# Interface substitutions in a minibinder against glutaredoxin

Target, a glutaredoxin from Gammaproteobacteria: MMALYHFETCPYCHKVRHFLGQHALAIELRDTANDVTAKSELIAGGGRHRVPCLRIQKPDDTVEWLFESDDIIAYLKAWLSAH

Starting 70-residue minibinder: SKDFRVIREGVAYMARYYARQYYRRHGDARGARRLARKIRAEARRLARDPSLSSRDIFNELQEAIQRLLQ

The two are predicted to dock like this:
């Protein structure tokens, strides 16, 4: 299960959202600018308020917080290839 | 590293976005223009900081805008 932590005006977040739209990926969006819970989750789990960040809940229930738009897109490309 | 084209374009978008939001909420065109100017000024300050990447600038600018809106 995956969620993208983002805010609307960030160009690097837009790059990831554009990729999601191109591939019709229905990933939950968490708005860290307008949702204090989303911001708190990112800081607590990811260690800092930096977006974009992809939260990945793995089958063993561990959670990965993947930063950097290019790394996120690479991960999603690999995920698409496997599914 | 900084990509100044991305910074310029992104800052312009952020300034327009929040000025429009401010105007919709308050009906205050002068206040909206003032907010846009403050956003651009803060972005210029952040762009001069050699320790910040382009990505860092947008995250820091977002925090500064939230303080301006309080």
């Amino acid at each position: 299960m995956m969620a993208l932590y983002h805010f609307e005006t960030c160009p690097y977040c837009h790059k990831v959202r554009h990729f999601l739209g191109q591939h019709a990926l229905a990933i939950e969006l968490r708005d860290t600018a307008n949702d204090v819970t989303a911001k708190s989750e990112l800081i607590a789990g990811g260690g800092r308020h930096r977006v974009p960040c992809l939260r990945i809940q793995k089958p063993d229930d561990t959670v990965e917080w993947l930063f950097e738009s290019d790394d996120i897109i690479a991960y999603l490309k690999a995920w698409l290839s496997a599914h | 590293s900084k990509d100044f084209r991305v910074i310029r374009e992104g800052v312009a978008y952020m300034a327009r976005y929040y000025a429009r939001q401010y105007y919709r909420r308050h009906g205050d065109a002068r206040g909206a223009r003032r907010l846009a100017r403050k956003i651009r000024a803060e972005a210029r300050r952040l762009a001069r900081d050699p320790s910040l990447s382009s990505r860092d600038i947008f995250n820091e600018l977002q925090e500064a805008i939230q303080r301006l809106l309080q």

The site surrounded the target's Cys10-Pro11-Tyr12-Cys13 motif. Binder helix 1 lay against target Glu8, Thr9, Pro11 and Tyr12. Helix 3 shared the last two and also reached target Phe7, Lys39, Glu68 and the loop from His49 to Val51. All structures and effects on binding described here were computed, and none was measured.

## Glu60 to Gln, Gln66 to Lys

Introducing glutamine in place of Glu60 and lysine in place of Gln66 gave a decline in predicted binding. On binder helix 3, Glu60 had formed a salt bridge with target Arg50, while Gln66 had grazed target Ala33. The variant could not be placed reliably, so a cost from losing the charge pair was only an inference.

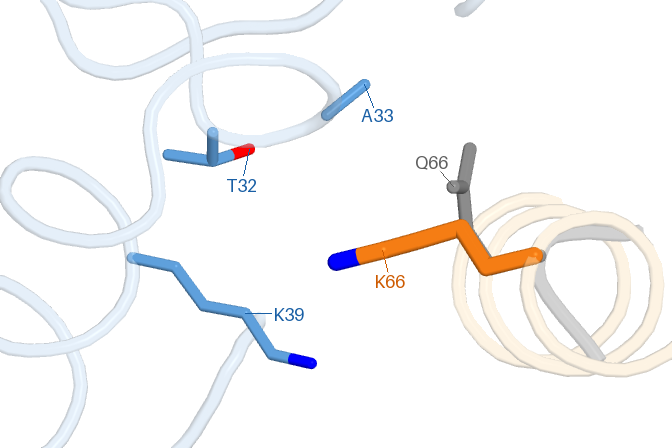
Lysine (orange) in place of Gln66 (gray), with target Thr32, Ala33 and Lys39 (blue). The close-ups each come from a single predicted structure, whose polar contacts are dashed; some don't hold up in repeat predictions, and the text doesn't count them.

## Met14 to Ala, Tyr17 to Leu, Gln62 to Phe

A variant with alanine in place of Met14, leucine in place of Tyr17 and phenylalanine in place of Gln62 was predicted to greatly underperform the starting design. Met14 and Tyr17 had covered target Thr9, and Gln62 had rested on target Phe7. No dependable binding mode emerged, perhaps because the smaller helix 1 side chains left Thr9 exposed.

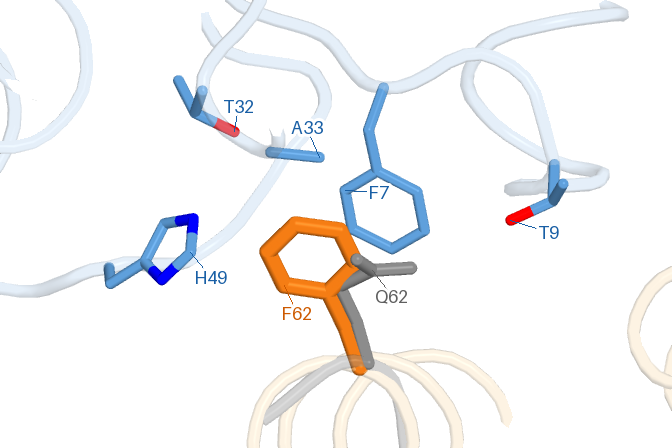
Phenylalanine in place of Gln62, overlaid on the earlier pose, with target Phe7, Thr9 and His49.

## Tyr13 to Arg, Tyr18 to Phe, Asp56 to His

Given arginine in place of Tyr13, phenylalanine in place of Tyr18 and histidine in place of Asp56, the binder ended up with far worse predicted binding and an uncertain position. It had lost the Tyr13 ring that lay on target Thr9, the Tyr18 hydroxyl and the acid that paired with target Arg50. Any of these could have mattered.

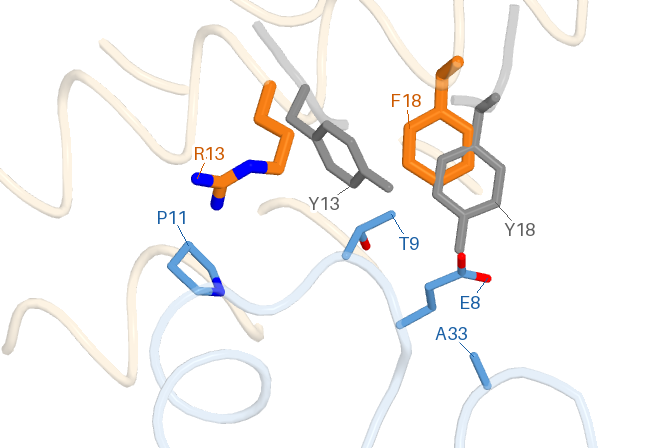
Arginine in place of Tyr13 and phenylalanine in place of Tyr18, with target Glu8, Thr9 and Ala33.

## Tyr13 to Leu, Asn59 to Tyr

With leucine in place of Tyr13 and tyrosine in place of Asn59, predicted affinity fell sharply, and the complex was poorly defined. Asn59 had hydrogen-bonded to the backbone of target Val51, a role that a bulky ring probably could not fill. Altered packing against target Thr9 may also have contributed.

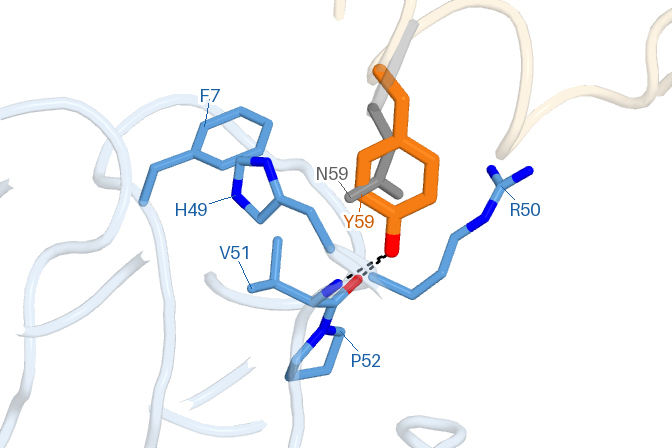
Tyrosine in place of Asn59, with target His49, Arg50 and Val51.

## Lys38 to Glu, Arg55 to Glu, Phe58 to Ala

Introducing glutamate in place of Lys38, glutamate in place of Arg55 and alanine in place of Phe58 gave a large improvement in predicted binding. Arg55 had formed a salt bridge with target Glu68. Glu55 instead hydrogen-bonded to the side chain and backbone of target Ser69, despite the like charge next door. That serine begins a helix, where exposed backbone amides commonly welcome a carboxylate.

Ala58 still touched target Pro11 and Tyr12, and its small size may have let helix 3 settle closer, since Asn59 gained packing against target Val51. Glu38 made no lasting contact, and Glu63 lost its salt bridge to target Lys39. The three substitutions, whose effects were not separated, were carried forward in the best design so far.

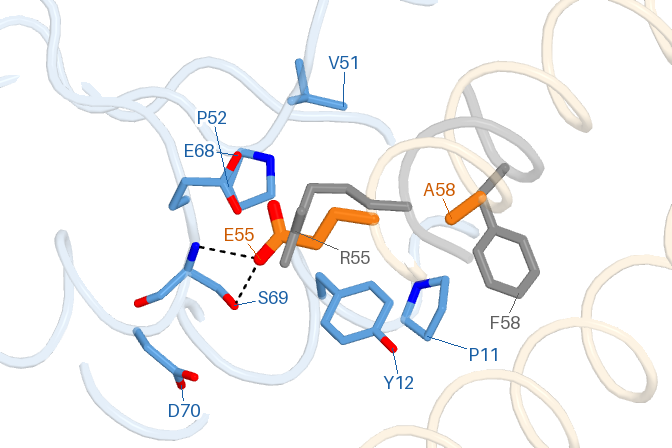
Glutamate in place of Arg55 and alanine in place of Phe58, with target Pro11, Tyr12, Glu68 and Ser69.

## Met14 to Phe, Glu55 to Gln, Glu63 to Ile

A variant with phenylalanine in place of Met14, glutamine in place of Glu55 and isoleucine in place of Glu63 was predicted to fall far short of the best design so far. Its placement was unreliable. A neutral amide may have suited target Ser69 less well, and isoleucine could not reproduce the side-chain hydrogen bond to target His49.

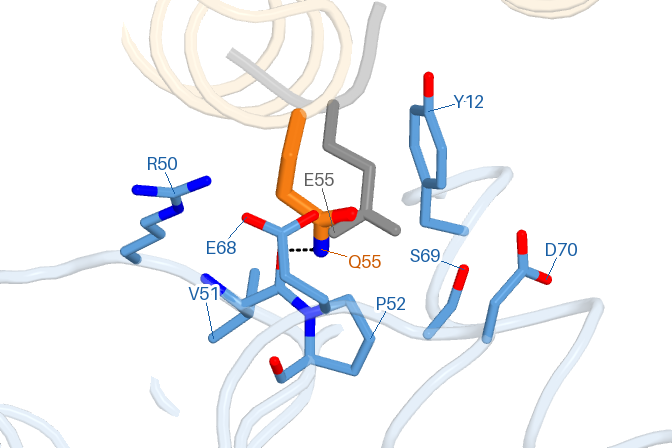
Glutamine in place of Glu55, with target Tyr12, Glu68 and Ser69.

## Val6 to Ile, Asn59 to Ser

Given isoleucine in place of Val6 and serine in place of Asn59, the binder ended up with worse modelled binding. Ser59 kept the hydrogen bond to target Val51 but no longer packed against it or target Arg50. This loss apparently outweighed new contacts, including Ile6 on target Pro11 and salt bridges to target Arg48 and Lys39.

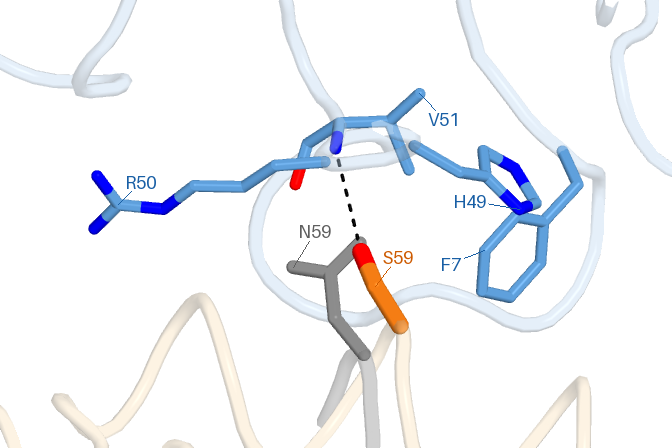
Serine in place of Asn59, with target Arg50 and Val51.

## Val6 to Ile, Ala15 to Val, Arg25 to Lys

With isoleucine in place of Val6, valine in place of Ala15 and lysine in place of Arg25, predicted affinity stayed about where it was, and the variant was not retained. Ile6 again reached target Pro11, while the other two made no stable target contact. This pointed to Ser59 as the likelier liability in the preceding variant.

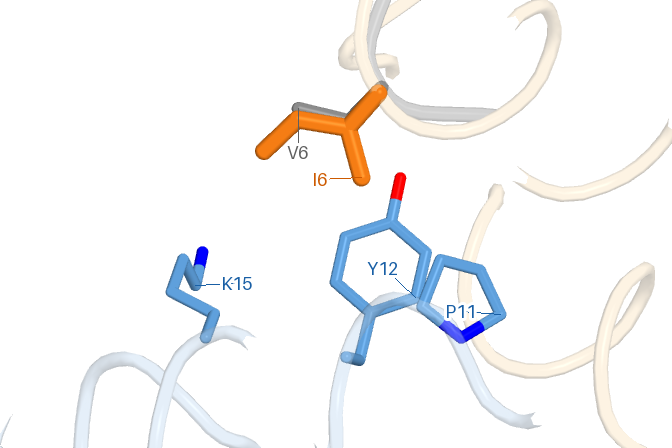
Isoleucine in place of Val6, with target Pro11, Tyr12 and Lys15.

## Val6 to Pro, Tyr18 to Thr, Glu55 to Arg

Introducing proline in place of Val6, threonine in place of Tyr18 and arginine in place of Glu55 gave a steep decline in predicted binding, with no well-defined complex. Proline may have distorted helix 1, and the other substitutions removed a ring from target Thr9 and the carboxylate from target Ser69.

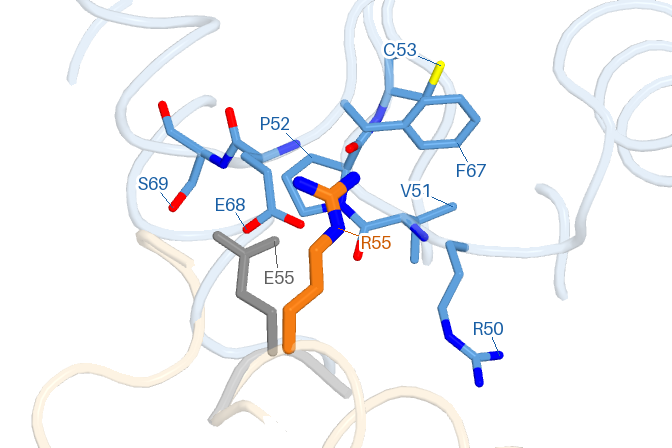
Arginine in place of Glu55, overlaid on the earlier pose, with target Phe67, Glu68 and Ser69.

## Val6 to Met, Met14 to Phe

A variant with methionine in place of Val6 and phenylalanine in place of Met14 was predicted to underperform the best design so far. Met6 added packing against target Pro11, and Phe14 reached target Phe7 while staying on Thr9. These added contacts did not explain the decline.

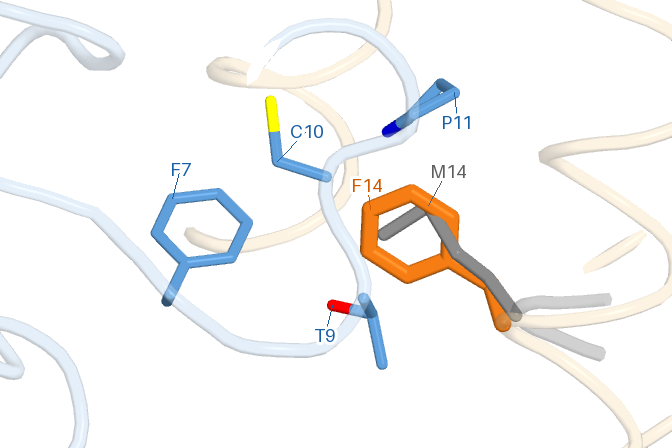
Phenylalanine in place of Met14, with target Phe7 and Thr9.

## Val6 to Asp, Glu55 to Asp, Asp56 to Glu

Given aspartate in place of both Val6 and Glu55, and glutamate in place of Asp56, the binder ended up with much weaker predicted binding and no clear docking position. A charge had replaced the nonpolar contact with target Tyr12, and the acids facing target Ser69 and Arg50 had changed length, possibly spoiling their geometry.

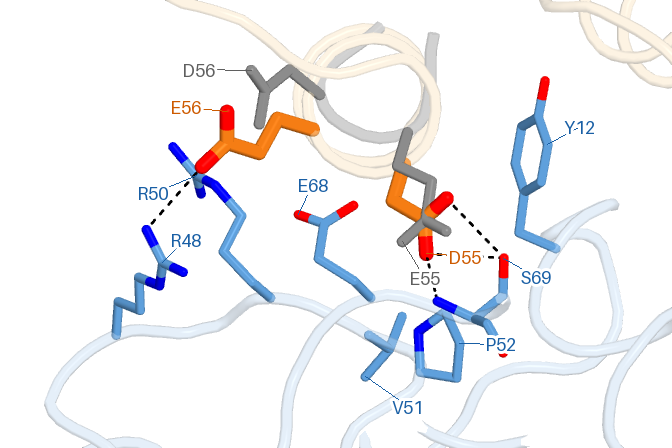
Aspartate in place of Glu55 and glutamate in place of Asp56, with target Arg50, Glu68 and Ser69.

## Tyr17 to Val, Arg25 to Lys, Leu35 to Ile

With valine in place of Tyr17, lysine in place of Arg25 and isoleucine in place of Leu35, predicted affinity rose. Val17 preserved the packing against target Thr9, and binder Tyr18 gained a hydrogen bond to that threonine, perhaps helped by its smaller neighbour. Lys25 and Ile35 had no consistent target contact, although indirect effects remained possible. All three were carried forward.

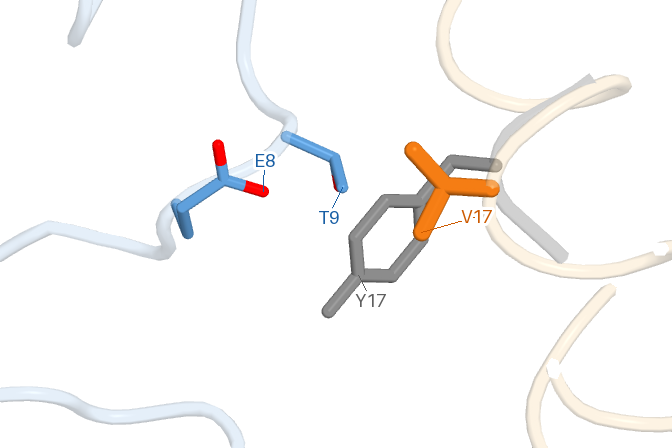
Valine in place of Tyr17, with target Glu8 and Thr9.

## Val6 to Arg, Ser51 to Arg

Introducing arginine in place of both Val6 and Ser51 gave an improvement in predicted binding. Val6 had touched only target Tyr12, whereas Arg6 lay along target Pro11, Tyr12 and Lys15. Its long side chain plausibly packed well enough to offset repulsion from that lysine. The backbone of binder Asp3 also gained a hydrogen bond to target Tyr12, while Arg51, in a binder loop, made no lasting contact. Both substitutions were retained.

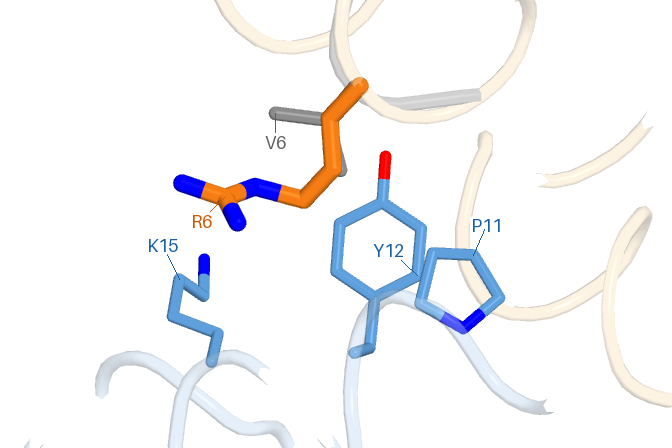
Arginine in place of Val6, with target Pro11, Tyr12 and Lys15.

## Arg6 to Glu, Arg33 to Ala, Glu55 to Asp

A variant with glutamate in place of Arg6, alanine in place of Arg33 and aspartate in place of Glu55 was predicted to greatly underperform the best design so far. Glu6 gained a salt bridge to target Lys15, but left target Pro11 and approached the like-charged Asp70. Asp55 kept the hydrogen bonding to target Ser69, and Ala33 stayed outside the interface. The binder may have shifted unfavourably, since its Asp56 now lay near target Glu68 and its Tyr13 lost contact with target Glu8.

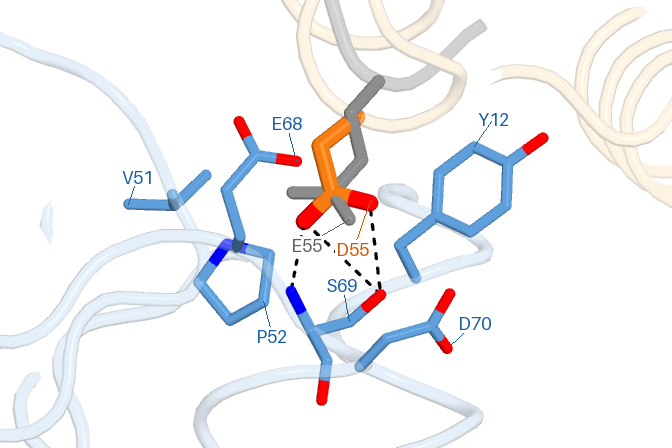
Aspartate in place of Glu55, with target Tyr12, Glu68 and Ser69.

## Ile7 to Tyr, Glu55 to Arg, Glu60 to Tyr

Given tyrosine in place of both Ile7 and Glu60, and arginine in place of Glu55, the binder ended up with far poorer computed binding and no reliable placement. Ile7 and Glu60 had made little or no target contact in the best design so far, making the loss of Glu55 the likeliest cause.

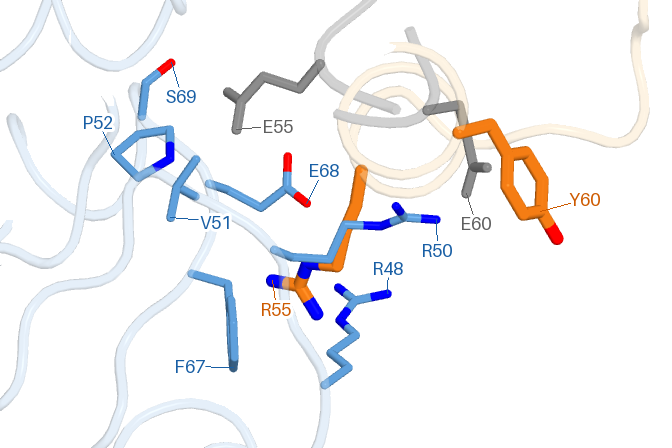
Arginine in place of Glu55 and tyrosine in place of Glu60, overlaid on the earlier pose, with target Arg50, Glu68 and Ser69.

## Val17 to Tyr, Glu55 to Arg

With tyrosine in place of Val17 and arginine in place of Glu55, predicted affinity fell steeply, and the binding mode became uncertain. Both restored starting residues, presumably undoing the newer arrangements at target Thr9 and Ser69.

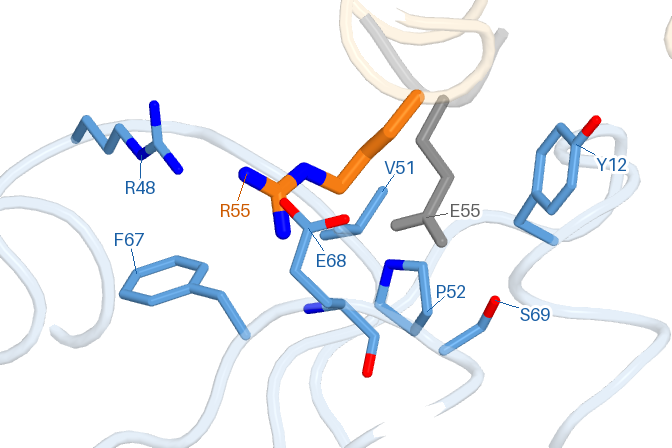
Arginine in place of Glu55, overlaid on the earlier pose, with target Tyr12, Glu68 and Ser69.

## Glu55 to Lys, Asn59 to Gln

Introducing lysine in place of Glu55 and glutamine in place of Asn59 gave a large decline in predicted binding and an ill-defined complex. Lysine's charged amine could not accept hydrogen bonds from target Ser69, and glutamine may have been too long for the backbone of target Val51.

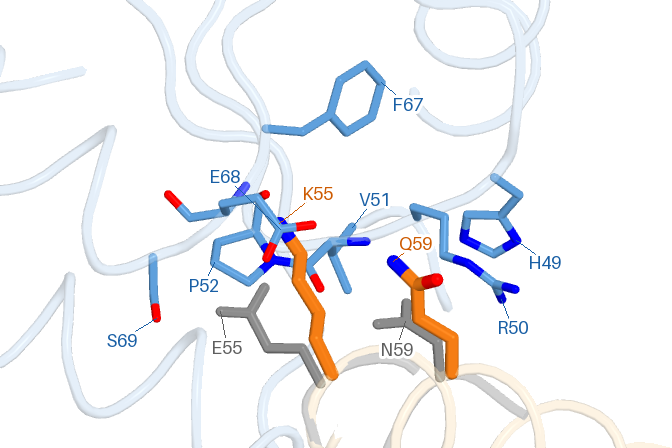
Lysine in place of Glu55 and glutamine in place of Asn59, overlaid on the earlier pose, with target Val51, Glu68 and Ser69.

## The final design and the target's preferences

The best design overall: SKDFRRIREGVAYMARVYARQYYRKHGDARGARRIAREIRAEARRLARDPRLSSEDIANELQEAIQRLLQ

It carried Arg6, Val17, Lys25, Ile35, Glu38, Arg51, Glu55 and Ala58, and was predicted to bind far better than the starting design.

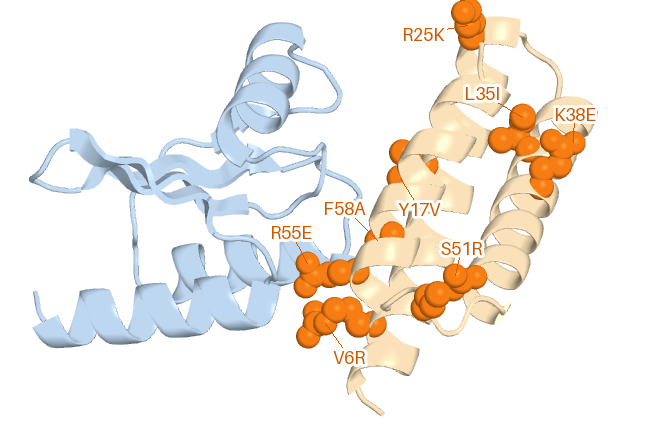
The final complex, with the target pale blue, the binder pale orange and side chains differing from the start as orange spheres.

On binder helix 3, the predictions favoured glutamate at 55 to hydrogen-bond with target Ser69, a small residue at 58 against target Pro11 and Tyr12, and asparagine at 59 on target Arg50 and Val51. Acids at 56 and 63 engaged target Arg50 and His49. On helix 1, the predictions favoured arginine at 6 along target Pro11, Tyr12 and Lys15, with binder Tyr13, Met14, Val17 and Tyr18 gathered around target Thr9.

Because substitutions were always combined, these preferences remained inferences. Every variant that replaced Glu55, Asn59, Asp56, Tyr13, Met14 or Tyr18, or put an acid or proline at position 6, had weaker predicted binding. The predictions also argued against choosing side chains by charge pairing alone, as the favoured residues at 6 and 55 both sat beside like charges on the target.